The target is an ADP-ribosyl cyclase from Eubacteriales: MKVGDYSKMASYFDTSSPVDSAVFWSGNKEGAAVYANSVGGTIMEQTPGGQVFDNWRGLQGMYPEWDMGITPQKPIWTALSSQYAEGASGNVTYAVKEGYANPKSVWKTVEFPILKDLQDDGIVTNITTHVIKE

The starting binder is a nanobody, numbered sequentially rather than by an antibody scheme: EVQLVESGGGLVQPGGSLRLSCAASGFSSFSFSRIGWVRRAPGKGEELVAYITPFFGITDYADSVKGRFTISADISKNTAYLQMNSLRVEDTAVYYCAKGFPFRGGPFQHWGQGTLVTVSS

Backbone model:
């Protein structure tokens, strides 16, 4: 399966979010989910499509290249993350574990570049950082 | 600000080839954008010729150019290309590079100035 096939598959998953509600995260998914719940927001994994994908482990077995460790899974996750970022609007939040630093994170390489362009276009109004403490 | 600068247009005989370039700057998400070539012939409407989503490699083509035109991208140079082979008089148009997002749908948000391609004996 080509990388483009993963992008097409992502479009079948509803990762939409209400205005002012999208939360992105690095380093602590569970802490980000707790934060999102507390402010009436959502993380991608809490969207209808994110829930289906988290429970849909059979996709990995159906595409043998996806059983090659982390690499085959990354294109699907990248596609869902880019779709989630594209669908964001208004004020969005980056919920990051205290001390987290990874220049190769999905946040830095995929999500933030998209959100910045949406901000320049006036669709995203503000990108706020929330630090998750243990 | 978003800038899309087209180049490579010109005069060519039927059956000839040209390569158009679209140098993109002023935005952060080239890899995750949809980059398209739209052409407008004199007295006619716009036709989406081809598009690419550079990171995903998704491409599509108008039926009128399938098998003759190839769209590609070089992410390291933030540049998209349209290789046009077996050119016909009907391909004569101003070719515009345009930028959008793959999942939002709808019209492109940013456009270049266009480059003229003339196919004539």
């Amino acid at each position: 399966m080509k990388v483009g096939d993963y992008s097409k598959m992502a479009s079948y998953f509803d990762t939409s979010s209400p205005v002012d509600s999208a939360v992105f995260w690095s380093g602590n998914k569970e802490g980000a989910a707790v934060y999102a719940n507390s402010v009436g927001g959502t993380i991608m994994e809490q969207t209808p499509g994110g829930q289906v994908f988290d429970n849909w482990r059979g996709l990995q077995g159906m595409y043998p290249e996806w059983d090659m460790g982390i690499t085959p899974q990354k294109p699907i996750w990248t596609a869902l993350s880019s779709q989630y970022a594209e669908g964001a609007s208004g004020n969005v939040t980056y919920a990051v574990k205290e001390g987290y630093a990874n220049p190769k994170s999905v946040w830095k390489t995929v999500e933030f570049p998209i959100l910045k362009d949406l901000q320049d276009d006036g669709i995203v109004t503000n990108i706020t950082t929330h630090v998750i403490k243990e | 600000e978003v800038q899309l600068v087209e180049s490579g247009g010109g005069l060519v005989q039927p059956g000839g080839s040209l390569r158009l370039s679209c140098a993109a700057s002023g935005f952060s998400s080239f890899s995750f954008s949809r980059i398209g070539w739209v052409r407008r012939a004199p007295g006619k409407g716009e036709e989406l010729v081809a598009y690419i989503t550079p990171f995903f490699g998704i491409t599509d083509y108008a039926d009128s150019v399938k098998g003759r035109f190839t769209i590609s991208a070089d992410i390291s140079k933030n540049t998209a290309y349209l290789q046009m082979n077996s050119l016909r008089v009907e391909d004569t148009a101003v070719y515009y590079c345009a930028k959008g997002f793959p999942f939002r749908g709808g019209p492109f948000q940013h456009w270049g100035q266009g480059t003229l391609v003339t196919v004539s004996s």

The site is mostly helical. The binder's CDR1 loop covers the target's Val110, Pro113, Ile114 and Asp117, CDR2 lies against Val3, Gly4 and Ser7, and CDR3 reaches Glu86, Leu118 and Asp121. All structures and outcomes here are computed predictions, not measurements. Replacements are always in the binder, and the residues they touch are the target's.

What happens on changing phenylalanine 32 to isoleucine and phenylalanine 103 to glutamate? The first ring rests on Thr78, Val110 and Ile114, the second on Gln83 and Glu86. Computed binding goes down sharply, and no reliable complex emerges. Lost ring contacts or repulsion from Glu86 could be responsible.

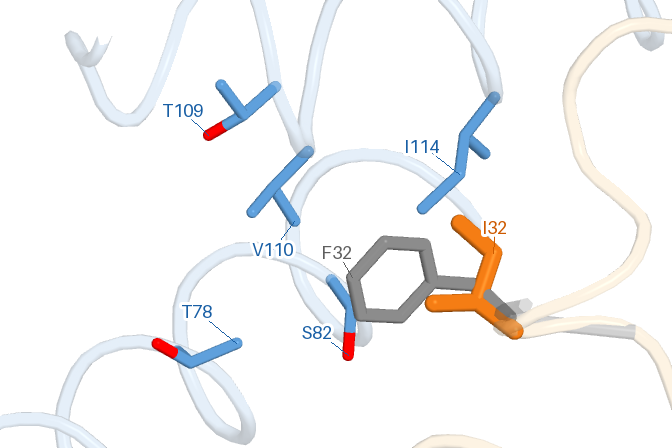
Phenylalanine 32 to isoleucine is overlaid on the earlier pose near Val110 and Ile114, with the old side chain gray, the new orange and target residues blue. The close-ups each come from a single predicted structure, whose polar contacts are dashed; the discussion ignores those that don't recur across predictions.

How about serine 28 to tyrosine with phenylalanine 103 to tyrosine? The serine touches Pro113 and bonds to Asp117 through its backbone, while the ring lies against Gln83 and Glu86. This variant is predicted to bind better and becomes the current lead. The binder's Tyr28 adds packing against Lys116 and Asp117, and its Tyr103 hydrogen-bonds to Ser7. Both extend existing contacts, so either may contribute.

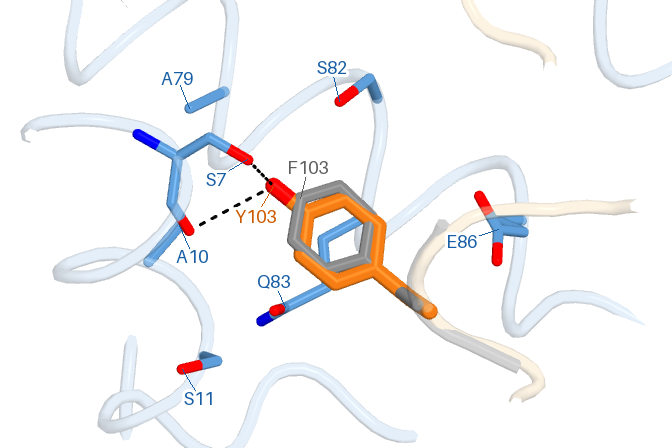
Phenylalanine 103 to tyrosine appears with Ser7, Gln83 and Glu86.

What follows from phenylalanine 27 to leucine, serine 29 to lysine, isoleucine 58 to alanine and lysine 99 to phenylalanine? Position 58 touches Gly4; the others adjoin Asp117, which the serine hydrogen-bonds. The variant underperforms badly in silico and cannot be placed with confidence. Lysine may be too long for the serine's niche against Pro113 and Ile114.

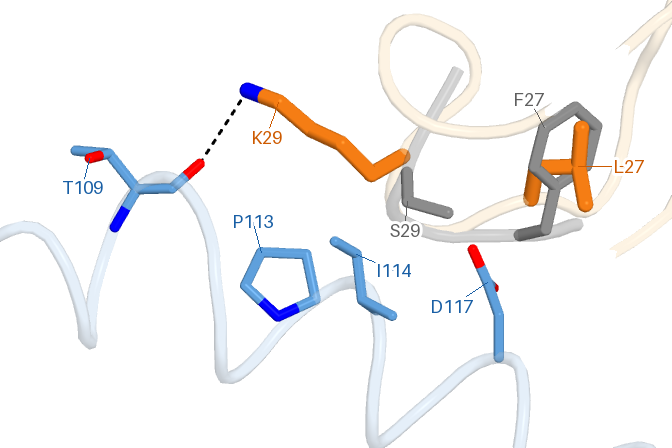
Serine 29 to lysine and phenylalanine 27 to leucine are shown near Pro113 and Asp117.

Within CDR3, what comes of phenylalanine 101 to tyrosine, proline 102 to leucine and glycine 105 to proline? The ring contacts Glu86, Asp117 and Leu118, the proline grazes Glu86, and the glycine has no lasting partner. Computed binding is essentially unchanged, so the current lead stays. The binder's Tyr101 bonds to Asp121 and its Leu102 backbone to Glu86, but its Tyr103 loses the bonds to Ser7. Gains and losses may cancel.

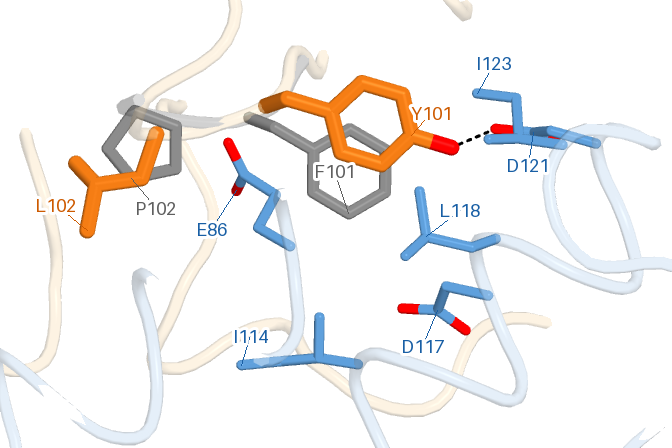
Phenylalanine 101 to tyrosine and proline 102 to leucine appear with Glu86 and Asp121.

And lysine 99 to tyrosine, phenylalanine 101 to tyrosine, proline 102 to lysine and tyrosine 103 to leucine? The old residues line Glu86, Asp117 and Asp121, with position 103 also bonding to Ser7. These replacements are predicted to diminish binding greatly. Although the binder's Tyr101 reaches Asp121, its Leu103 keeps only packing against Glu86, and its Arg104 stops bonding to that glutamate. A looser hold on Glu86 is a plausible cause.

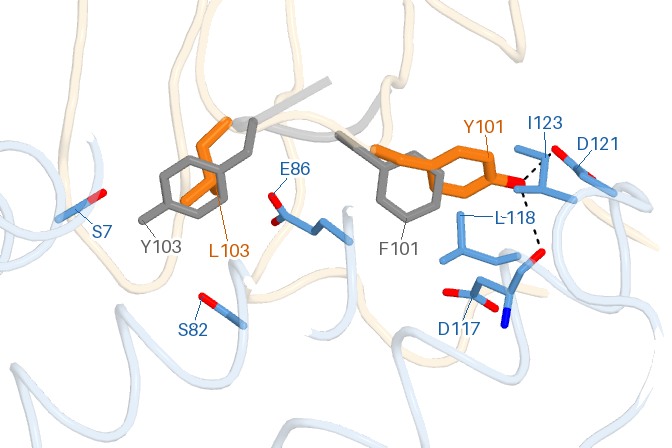
Phenylalanine 101 to tyrosine and tyrosine 103 to leucine are drawn with Ser7, Glu86 and Asp121.

How does the binder respond to phenylalanine 27 to tyrosine, phenylalanine 32 to glutamine, phenylalanine 55 to isoleucine and phenylalanine 56 to tyrosine? The first ring meets Asp117, the second Val110 and Ile114, and the CDR2 pair Val3. It is predicted to bind far worse, with no dependable pose. Polar glutamine probably suits the nonpolar patch poorly, though its effect is not isolated.

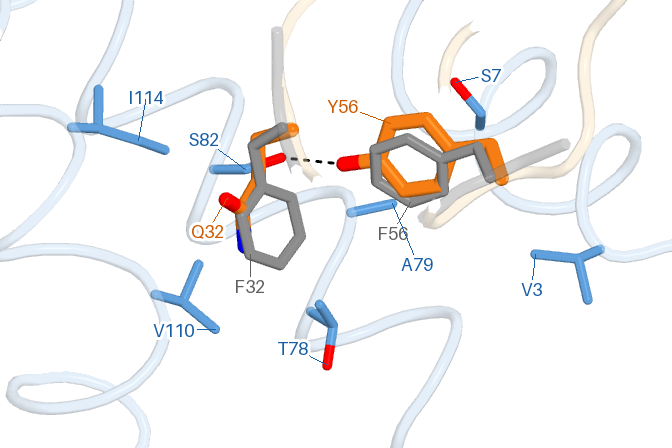
Phenylalanine 56 to tyrosine and phenylalanine 32 to glutamine appear with Val3, Ala79 and Val110.

What of phenylalanine 32 to tyrosine, phenylalanine 101 to valine, tyrosine 103 to methionine and arginine 104 to isoleucine? The first sits against Val110 and Ile114, and the other three surround Glu86. Computed binding drops steeply, leaving the arrangement uncertain. CDR3 may miss its two rings and arginine, and a hydroxyl at position 32 could be costly to bury.

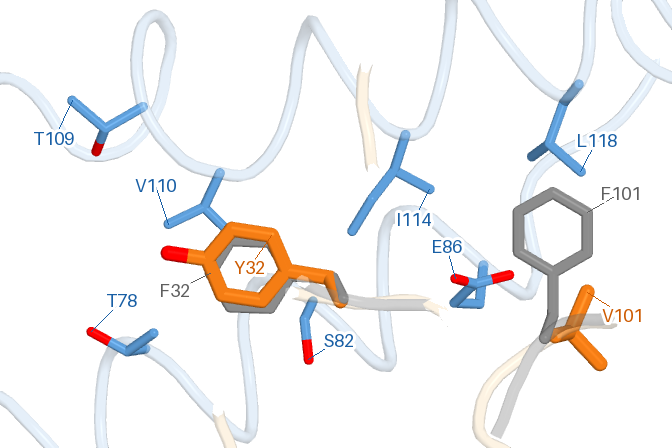
Phenylalanine 32 to tyrosine and phenylalanine 101 to valine are shown among Glu86, Val110 and Leu118.

Where do serine 29 to methionine, phenylalanine 55 to isoleucine, arginine 104 to histidine and histidine 110 to methionine take the design? The ring touches Val3 and Thr78; the serine, arginine and histidine bond to Asp117, Glu86 and Asp121, respectively. In silico the variant underperforms severely and finds no convincing placement. Disturbing partners of three acidic residues at once may explain it.

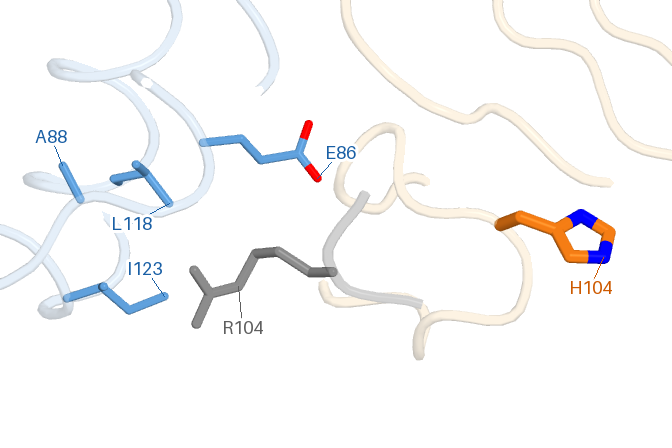
Arginine 104 to histidine is overlaid on the earlier pose beside Glu86 and Ile123.

What do phenylalanine 32 to methionine and arginine 104 to isoleucine do together? The ring covers Thr78, Val110 and Ile114, while the arginine holds Glu86 and touches Ile123. Much worse binding is predicted. The binder's Met32 trades Thr78 for Pro113, its Ile104 touches Lys8 instead, and its Ser29 loses a bond to Asp117. This suggests the binder shifts when these two supports go.

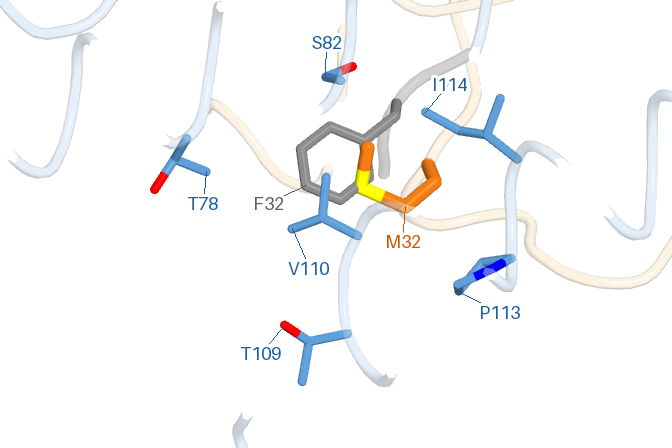
Phenylalanine 32 to methionine appears with Thr78, Val110 and Pro113.

What results from isoleucine 58 to leucine, phenylalanine 101 to tyrosine and glycine 105 to proline? The isoleucine touches Gly4, the ring meets Glu86, Asp117 and Leu118, and the glycine makes no stable contact. Computed binding goes up, making this the current lead. The binder's Leu58 reaches Lys8, its Tyr101 bonds to Asp121 and the backbone of Asp117 and Leu118, and its Lys99 forms a salt bridge with Asp117. These gains apparently outweigh bonds lost at positions 29 and 103. The same tyrosine and proline were neutral alongside leucine at 102, so context seems to matter.

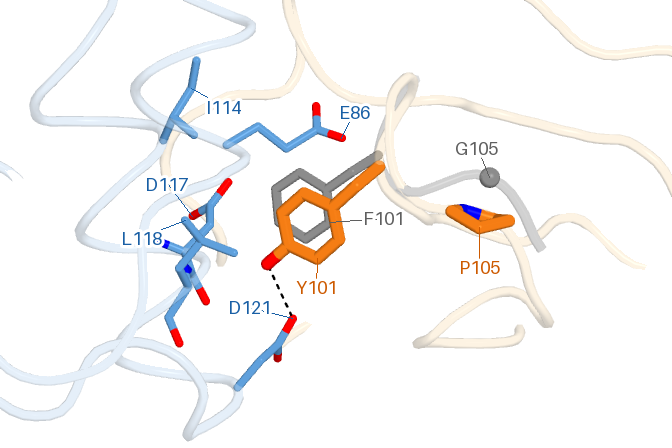
Phenylalanine 101 to tyrosine and glycine 105 to proline are drawn with Asp117, Leu118 and Asp121.

How do phenylalanine 56 to leucine and proline 102 to tyrosine fare? The ring lies on Val3, Ser7 and Ala79, and the proline skims Glu86. The pair is predicted to diminish binding substantially. The binder's Tyr102 gains a backbone bond to Glu86, but its Leu56 misses Ala79 and its Phe55 leaves Val3. Poorer CDR2 packing may be the cost.

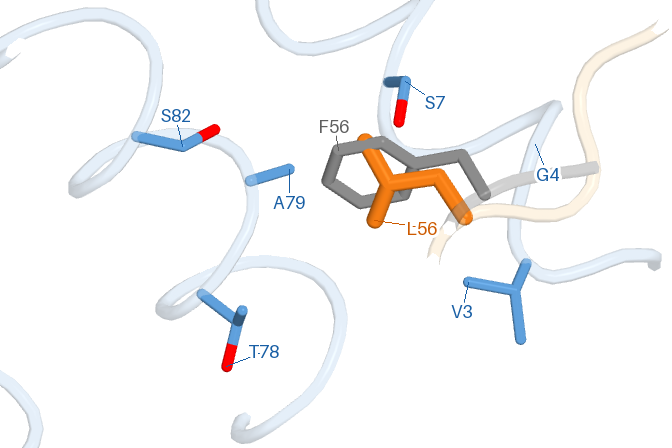
Phenylalanine 56 to leucine is shown with Val3, Ser7 and Ala79.

What if phenylalanine 56 to leucine and proline 102 to tyrosine come with arginine 34 to lysine and phenylalanine 55 to alanine? The arginine has no persistent target contact, and the ring at 55 touches Val3 and Thr78. This variant outperforms the current lead in silico and takes its place. The binder's Leu56 now reaches Ala79 and bonds to Ser7 through its backbone, while its Leu58 spans Gly4, Ser7 and Lys8. One or both added replacements must account for the reversal. Small alanine, only brushing Val3, may let CDR2 settle differently, though the lysine could act indirectly.

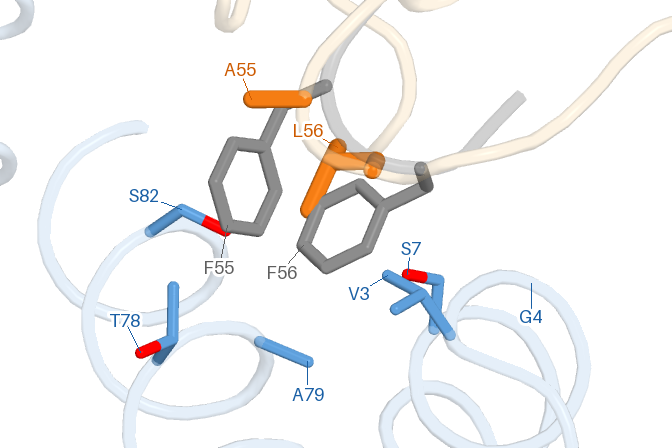
Phenylalanine 56 to leucine and phenylalanine 55 to alanine appear with Val3, Ser7 and Ala79.

What is the effect of phenylalanine 32 to leucine, alanine 55 to lysine, leucine 58 to tyrosine and tyrosine 101 to histidine? Their present partners include Ile114, Val3 (lightly), Lys8 and Asp121, respectively. Computed binding goes far down, without a trustworthy pose. Larger residues may crowd CDR2, while shorter ones at 32 and 101 may miss their partners.

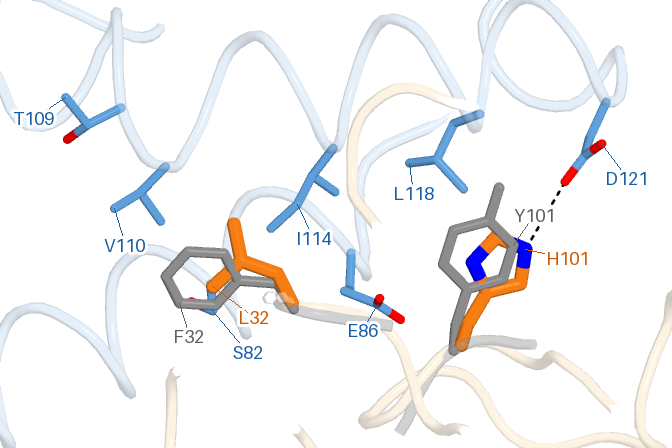
Phenylalanine 32 to leucine and tyrosine 101 to histidine are shown with Val110, Ile114 and Asp121.

How about serine 29 to aspartate, phenylalanine 32 to arginine, glycine 57 to arginine and tyrosine 103 to methionine? The serine bonds to Asp117, the phenylalanine covers Val110, the glycine grazes Val3 and Gly4, and the tyrosine bridges Ser7 and Glu86. The variant is predicted to bind much worse, and its position is unresolved. Aspartate beside Asp117 and arginine on a nonpolar patch are likely liabilities.

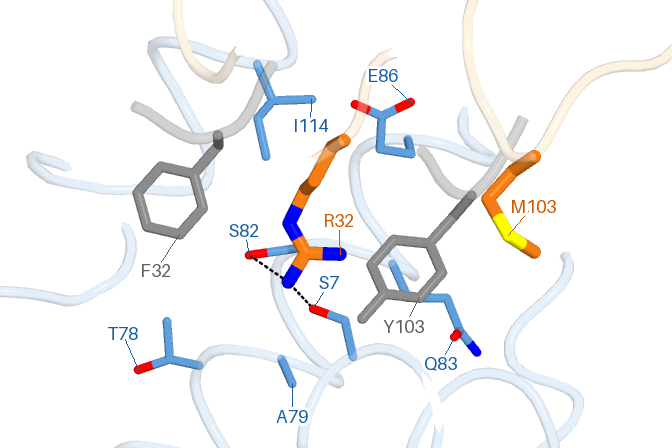
Tyrosine 103 to methionine and phenylalanine 32 to arginine appear with Thr78, Glu86 and Ile114.

What happens with leucine 58 to aspartate, tyrosine 101 to aspartate, tyrosine 103 to asparagine and arginine 104 to asparagine? The leucine lies along Gly4, Ser7 and Lys8, and the rest gather around Glu86. The design underperforms heavily in silico, yielding no credible complex. Short polar side chains probably sacrifice packing, and aspartate at 101 would face acidic neighbors.

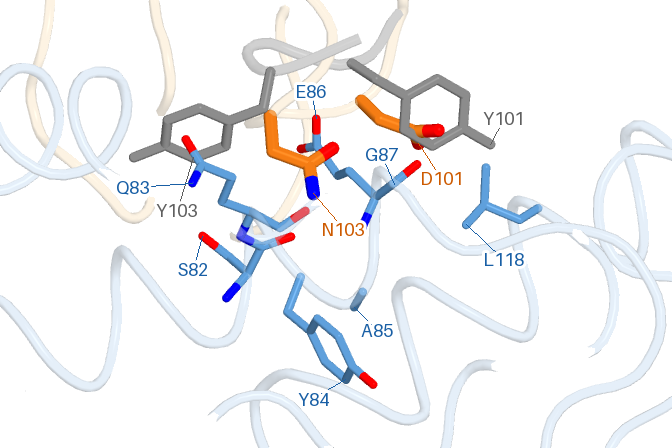
Tyrosine 101 to aspartate and tyrosine 103 to asparagine are overlaid on the earlier pose near Gln83, Glu86 and Leu118.

The best design overall carries Tyr28, Lys34, Ala55, Leu56, Leu58, Tyr101, Tyr102, Tyr103 and Pro105. Its interface is confidently modelled, and it is predicted to bind far better than the start: EVQLVESGGGLVQPGGSLRLSCAASGFYSFSFSKIGWVRRAPGKGEELVAYITPALGLTDYADSVKGRFTISADISKNTAYLQMNSLRVEDTAVYYCAKGYYYRPGPFQHWGQGTLVTVSS

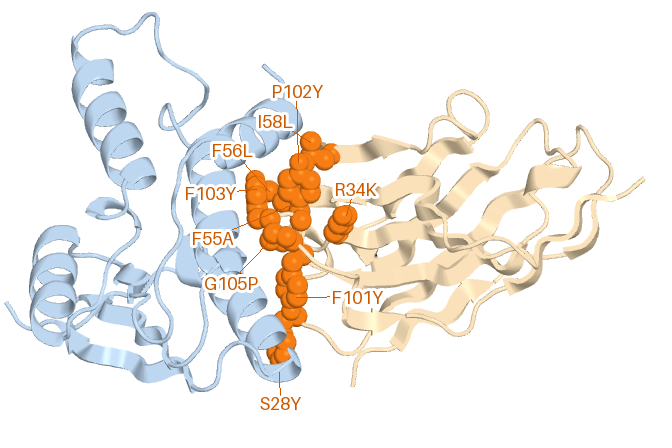
The final complex shows the target in pale blue, the binder in pale orange and side chains differing from the start as orange spheres.

Against this target, the predictions favor nonpolar packing bordered by hydrogen bonds to acidic residues. In the binder's CDR1, that means Phe32 on Val110 and Ile114, small Ser29 beside Asp117, and Tyr28 reaching Lys116. In its CDR2, Leu56 and Leu58 fit the helix around Ser7, though Leu56 is favored only in the company of Ala55 and Lys34. In its CDR3, Tyr101 and Tyr103 supply both rings and hydroxyls, Arg104 holds Glu86, and Lys99 and His110 meet Asp117 and Asp121.

The predictions disfavor acidic side chains facing the target's acids, nonaromatic residues at binder position 103, and every tested variant that replaces the binder's Ser29, Phe32 or Arg104. Because replacements always come in groups, these are patterns across combinations, and each residue's own share remains an inference.